Reshaping a minibinder against the LexA repressor

The starting design is a helical minibinder of 83 residues that rests its second and third helices against the LexA repressor from Candidatus Dojkabacteria. All structures and binding changes described here come from computer predictions, not measurements.

Target sequence: MSVTTSPVGFASPAEDVMERSLDLHELLVKHPAATFFVRVSGNQLAVKGIFTDDILIVDRSLKPTINSLIVAIIEGDFVLGYFNSFSKKDNLEVWGVVVSLIRENL

Starting design: DELDELLREMLEDLREMEREELERAGPEERERVRSVFEVAERQMVANFEWLRENGEKPPSRRALRRMMRVQLEFLIKALRSSS

The two are predicted to dock like this:
């Protein structure tokens, strides 16, 4: 079980939490220069399990695939949605691909 | 140029947000708050380098502030949930 060999759990309780949040940032942010944090507003994707106040980690260096969750620009507004849910007529500009979702307060 | 001016403005926004968080922080939290803002600053500089290298238009200052606040809230909340 390779996960059990991580050394990150050896710090004191206070230092452990700080190291964990910075370690999680480094783990989740693979392309720092192209990465942005976006908070979900609205409930249009709740049926897909994406809720208001979720934090999305968005990588702008990636090209979307058919199943990608993306942030798009439509008429100057940021719109969250699955890439395959948009039509050609939406004047879609892909801004970035969502690579991770953080849900606080479950 | 335009990117350099926006970056300078965003770094000033970061310093103001840091000042506000340090005012709320207890003595035990101050160094950790500074570390969070150091990460955010490095990220912002890297973001702007990427924008320049790829010829990308930056988001508006308002949008950048919102995204930056999301990242900061994530890092700071993780800090405070340990106490």
């Amino acid at each position: 079980m390779s996960v059990t060999t991580s050394p990150v759990g050896f710090a004191s309780p206070a230092e452990d939490v700080m190291e964990r949040s910075l370690d999680l940032h480094e783990l989740l942010v693979k392309h720092p220069a192209a990465t942005f944090f976006v908070r979900v507003s609205g409930n249009q994707l709740a049926v897909k399990g994406i809720f208001t106040d979720d934090i999305l980690i968005v990588d702008r260096s990636l090209k979307p695939t058919i199943n990608s969750l993306i942030v798009a620009i439509i008429e100057g507004d940021f719109v969250l949605g699955y890439f395959n849910s948009f039509s050609k007529k939406d004047n879609l500009e892909v801004w970035g691909v969502v690579v991770s979702l953080i849900r606080e307060n479950l | 140029d335009e990117l350099d001016e926006l970056l300078r403005e965003m770094l000033e926004d970061l310093r103001e947000m840091e000042r506000e968080e340090l005012e709320r922080a207890g003595p035990e939290e101050r160094e950790r708050v500074r570390s969070v803002f150091e990460v955010a600053e490095r990220q912002m500089v890297a973001n702007f380098e990427w924008l320049r290298e790829n010829g990308e238009k930056p988001p508006s200052r308002r949008a950048l502030r919102r995204m930056m606040r999301v990242q900061l809230e994530f890092l700071i909340k993780a800090l405070r949930s340990s106490s």

Helix 2 lies along the target's P32 to F36 stretch, and the loop after it reaches target R60 and W95. Helix 3 crosses the target strand carrying F37 and continues toward H25 and S21. Substitution positions always refer to the binder, and the starting design is the first lead.

Binder F74, in helix 3, rests against target F37 and I102. Is it true that F to R at position 74 makes a weaker binder? True: predicted binding is far weaker, and the variant is dropped. No reliable bound arrangement emerges, probably because a charged side chain suits this hydrophobic patch poorly.

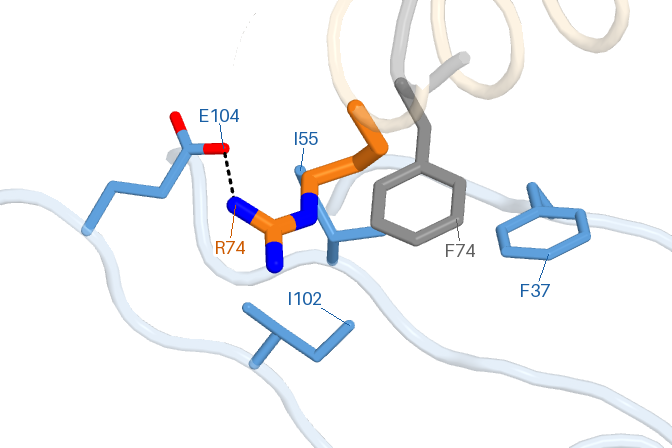
F to R at position 74, with the old side chain in gray, the new one in orange and target F37, I55, I102 and E104 in blue. Only one of the repeated predictions is pictured each time, with dashes for its possible hydrogen bonds; the text follows the consensus of the predictions, so the two can differ.

Binder Q43, in helix 2, hydrogen bonds to the backbone of target P32 and T35. How should Q to M at position 43 rank against the current lead? Far below it in predicted binding. The variant cannot be placed on the target with confidence. Methionine has a similar length but no amide, so lost hydrogen bonding is a plausible cause.

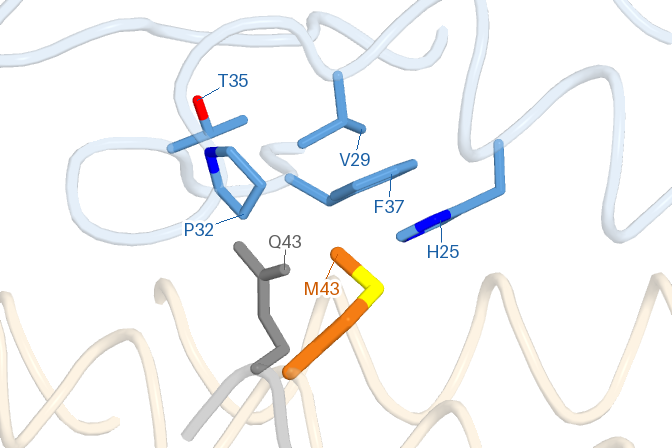
Q to M at position 43, laid onto the earlier design's pose, with target H25, P32 and T35.

Binder V70, in helix 3, sits among target F37, V38, R39 and I55. Does V to M at position 70 push affinity up or down? Sharply down, according to the prediction. The binder finds no convincing placement, which suggests that a space suited to compact valine cannot take a longer chain.

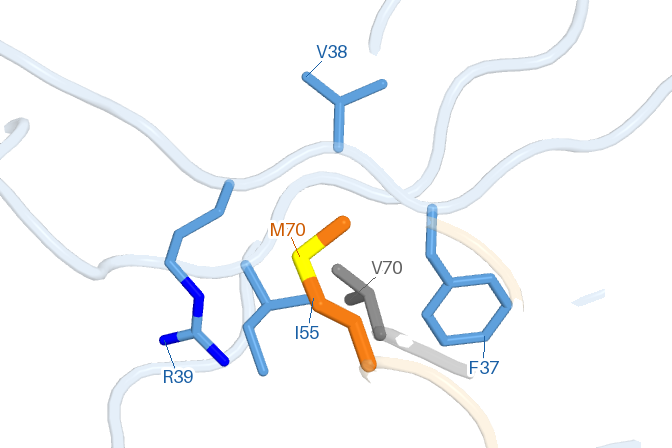
V to M at position 70, with target F37, V38, R39 and I55.

Back at the glutamine that bonds to the target's P32 and T35 backbone, what does Q to Y at position 43 do to complex formation? It is predicted to be disfavoured. The tyrosine hydrogen bonds to target H25 and leans on P32, but the backbone bonds disappear and helix 3 loses some contacts. The bulky ring seems a poor stand-in for the amide.

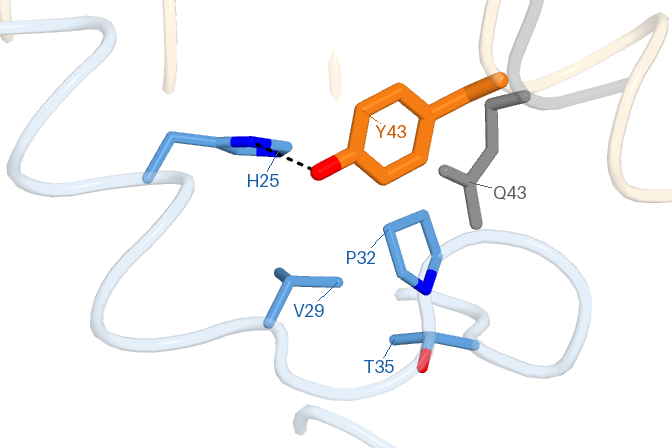
Q to Y at position 43, with target H25, V29, P32 and T35.

Binder L79, late in helix 3, touches target M18. Were the binder to carry L to V at position 79, how would it fare? It is expected to be on par with the current lead, which stays. Valine leaves M18 and only grazes target S21, so the original contact appears to matter little.

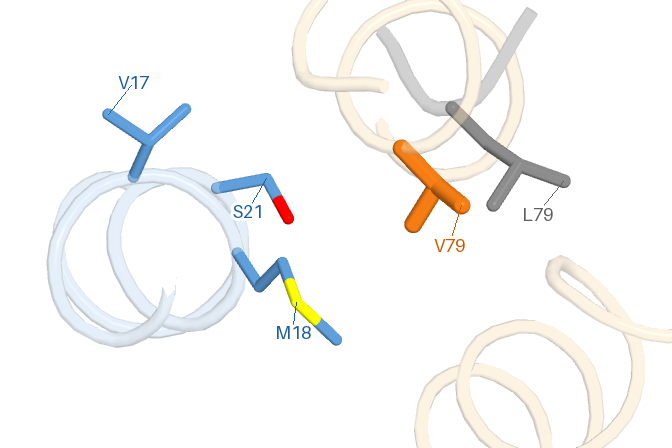
L to V at position 79, with target V17, M18 and S21.

Binder A63, in helix 3, has no lasting contact with the target. Does A to Q at position 63 leave the target bound more firmly? Yes, more firmly in the prediction, and this variant becomes the current lead. The glutamine merely brushes target F78, while binder M67 loses target V38 and binder A78 loses target S21. These contacts do not explain the gain.

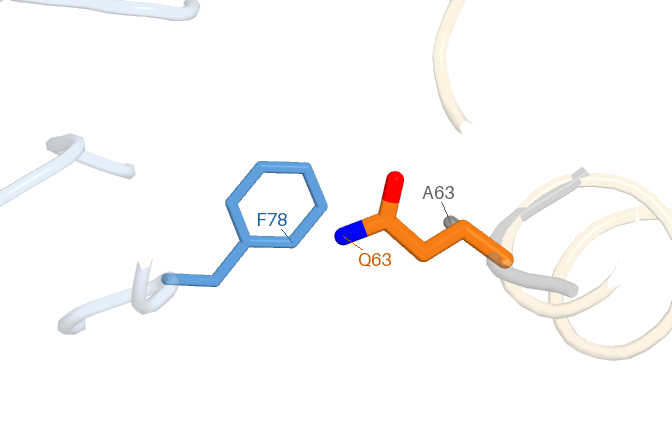
A to Q at position 63, with target F78.

In this lead, binder F74 lies against target L24, H25, F37 and I102. Is it true that F to A at position 74 weakens binding? True, modelled binding is weaker, and phenylalanine stays. Alanine scarcely reaches target I55 and E104. Taken with the arginine result, this suggests the site needs both bulk and hydrophobic character.

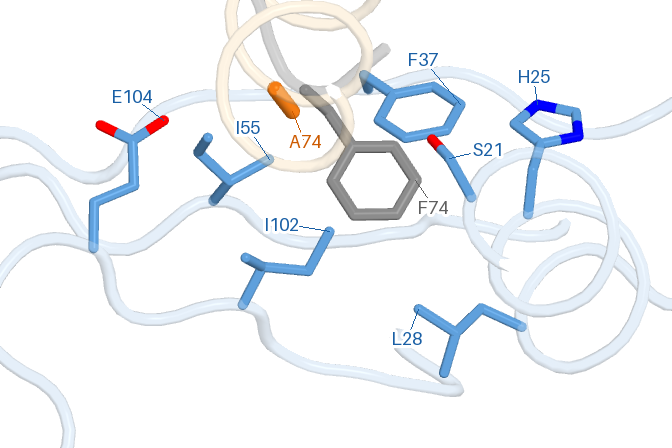
F to A at position 74, with target H25, F37, I55, I102 and E104.

Next along helix 3, binder L75 rests on target H25. Where should L to Y at position 75 rank? Above the current lead in predicted binding, so it is carried forward with Q63. Tyrosine keeps the H25 contact, adds a hydrogen bond to it and reaches target F37, while binder Q71 gives up its own bond to that histidine. A ring with a hydroxyl probably suits this partly polar, partly aromatic surface.

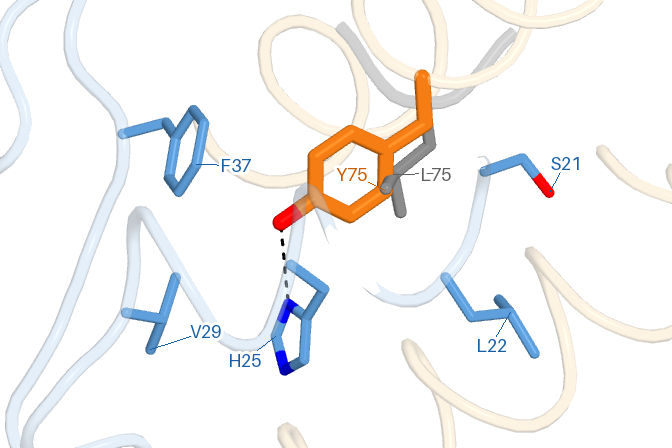
L to Y at position 75, with target L22, H25 and F37.

In helix 2, binder S35 grazes target L22 and binder A46 sits on target A33, while S81 in helix 3 has no regular partner. Do S to L at position 35, A to G at position 46 and S to L at position 81 together move affinity up or down? Up, as computed, and all three join the current lead. L35 settles against target R20, S21 and L22, and binder E38 and R42 gain a salt bridge and a backbone hydrogen bond, respectively, with target R20. G46 hardly meets A33, and L81 remains unengaged. The leucine's larger surface at position 35 may help, but no variant separates the three.

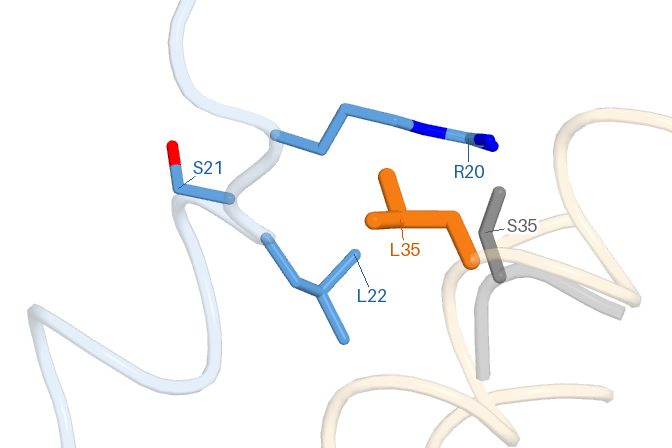
S to L at position 35, with target R20, S21 and L22.

Binder Q43 now hydrogen bonds to target H25 and the T35 backbone. What follows for complex formation from Q to R at position 43? It is predicted to be strongly disfavoured. Arginine bonds to the target's P32 and T35 backbone and forms a salt bridge with E26, yet binder L35 and E38 lose their hold on target R20. Backbone bonds alone seem insufficient, and accommodating the longer, charged chain may disturb the rest of helix 2.

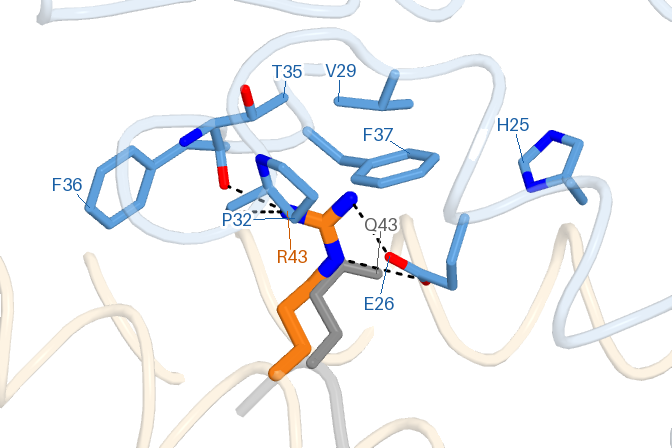
Q to R at position 43, with target H25, E26, P32, T35 and F37.

In helix 3, binder M67 covers target F36, F37 and V38, binder F74 nestles among target L24, L28, I55, I102 and E104, and binder K77 forms a salt bridge with E104. How would the binder fare with M to I at position 67, F to A at position 74 and K to R at position 77? Far worse than the current lead, the prediction says. No dependable pose results. Alanine at 74 is unfavourable alone in an earlier lead and likely contributes, though each substitution's share is unknown.

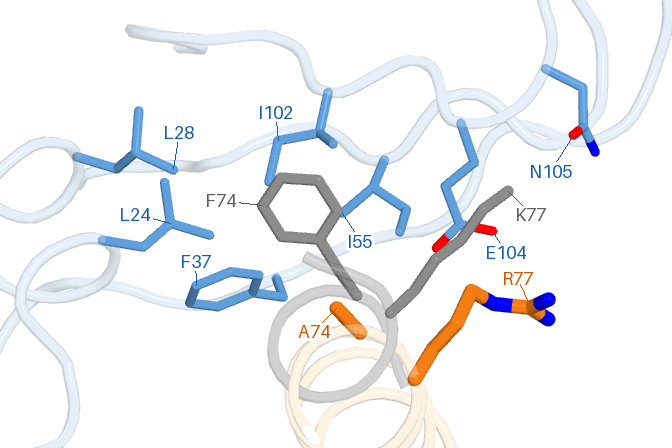
F to A at position 74 and K to R at position 77, with target L24, L28, I55, I102 and E104.

Given that lysine's salt bridge to target E104, does K to R at position 77 alone hold the target more firmly? No, about as firmly in the model, and the current lead stays. Arginine makes the same bridge, so either positive side chain appears to serve.

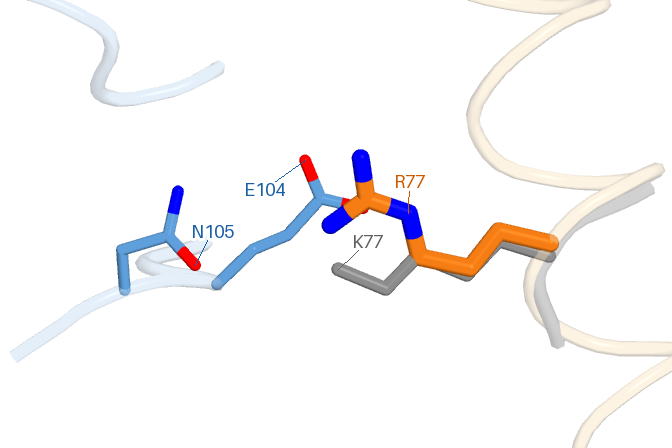
K to R at position 77, with target E104 and N105.

Binder E12, in helix 1, has no stable target contact, whereas Q43 bonds to target H25 and T35, and K77 pairs with target E104. Is it true that combining E to R at position 12, Q to N at position 43 and K to R at position 77 weakens binding? True, predicted binding falls steeply. The binder shifts, with R12 unengaged, R77 still bridging and N43 only skimming target H25 and P32. Since R77 is tolerated alone, asparagine's shorter reach is a reasonable suspect, though the charge reversal at 12 cannot be excluded.

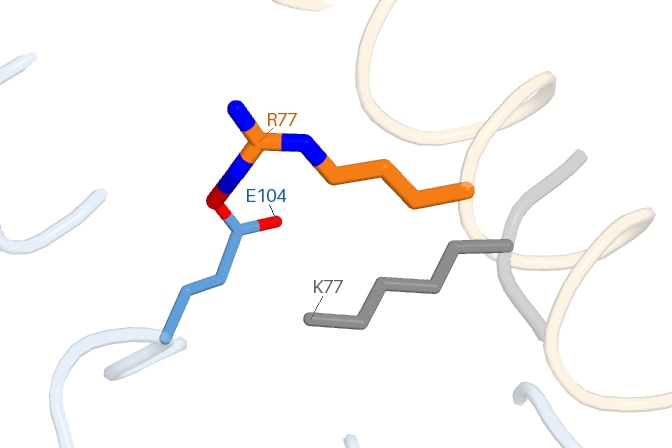
K to R at position 77, with the old binder laid onto the new pose and target E104 drawn.

Binder M67 spans target F36 to V38, binder Q71 touches target F37, and binder K77 pairs with target E104. How should a variant with M to I at position 67, Q to A at position 71 and K to R at position 77 rank? Far below the current lead in computed binding. The pose moves, and binder L35 and E38 part from target R20. I67 meets target F36 and W95 but misses F37 and V38, A71 still touches F37, and R77 keeps its bridge while nearing the positive target R39. Altered packing along the strand may be responsible, but neither 67 nor 71 is tested alone.

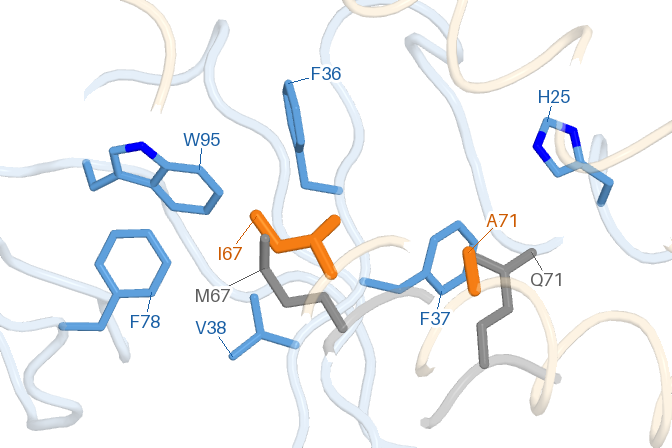
M to I at position 67 and Q to A at position 71, with target F36, F37, V38 and W95.

Binder L51, in helix 2, just brushes target R60. Does L to E at position 51 send affinity up or down? Neither, it seems from the prediction, and leucine stays. Glutamate forms a salt bridge with R60, whose benefit may be offset by the cost of drawing the charges away from water.

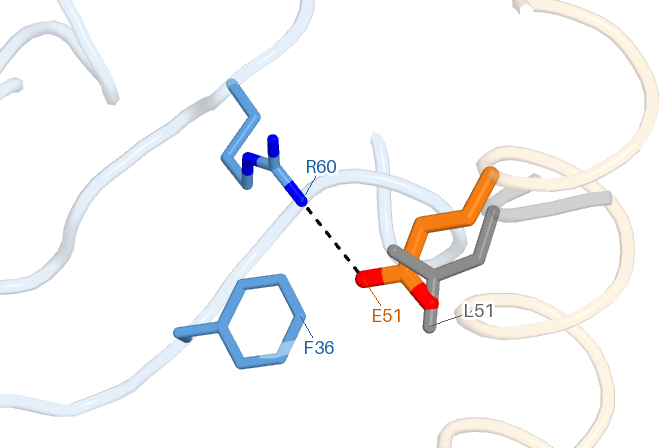
L to E at position 51, with target F36 and R60.

Binder E56, in the loop after helix 2, has a salt bridge to target R60. What does E to L at position 56 do to complex formation? It is predicted to be essentially unaffected, and the current lead stands. Leucine makes only glancing contact with R60, so the bridge appears dispensable.

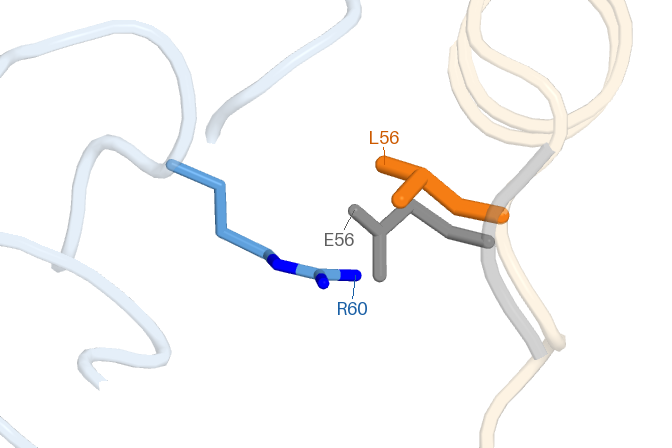
E to L at position 56, with target R60.

The best design overall carries L35, G46, Q63, Y75 and L81. It is predicted to bind far better than the start, with a confidently modelled interface.

Final design: DELDELLREMLEDLREMEREELERAGPEERERVRLVFEVAERQMVGNFEWLRENGEKPPSRRQLRRMMRVQLEFYIKALRLSS

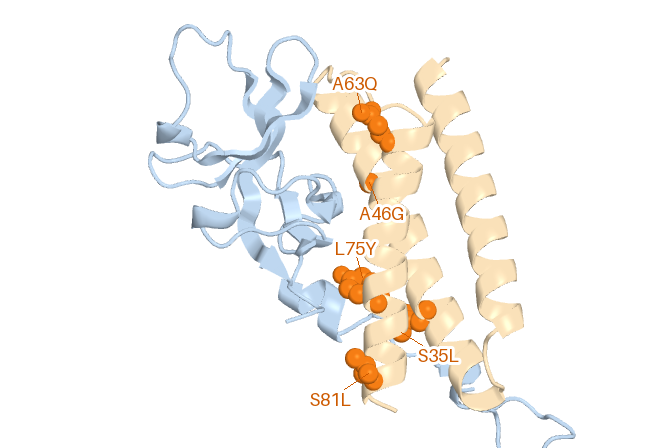
The final complex, with the target in pale blue, the binder in pale orange and side chains that differ from the start as orange spheres.

What does this target want from a binder? On helix 3, the predictions favour a large hydrophobic ring at 74, compact valine at 70 and tyrosine at 75 against target H25 and F37. On helix 2, they favour glutamine at 43, whose length and neutral amide seem to match target H25 and the T35 backbone. Leucine at 35, methionine at 67 and glutamine at 71 have support only from combined substitutions, while glutamine at 63 helps for unclear reasons. Binder N47 and W50 also line the interface but are untested.

The predictions argue against arginine or a small side chain at 74, a longer one at 70, and any of the tested replacements at 43. They are largely indifferent to shortening 79, using arginine at 77, or adding or removing a salt bridge to target R60.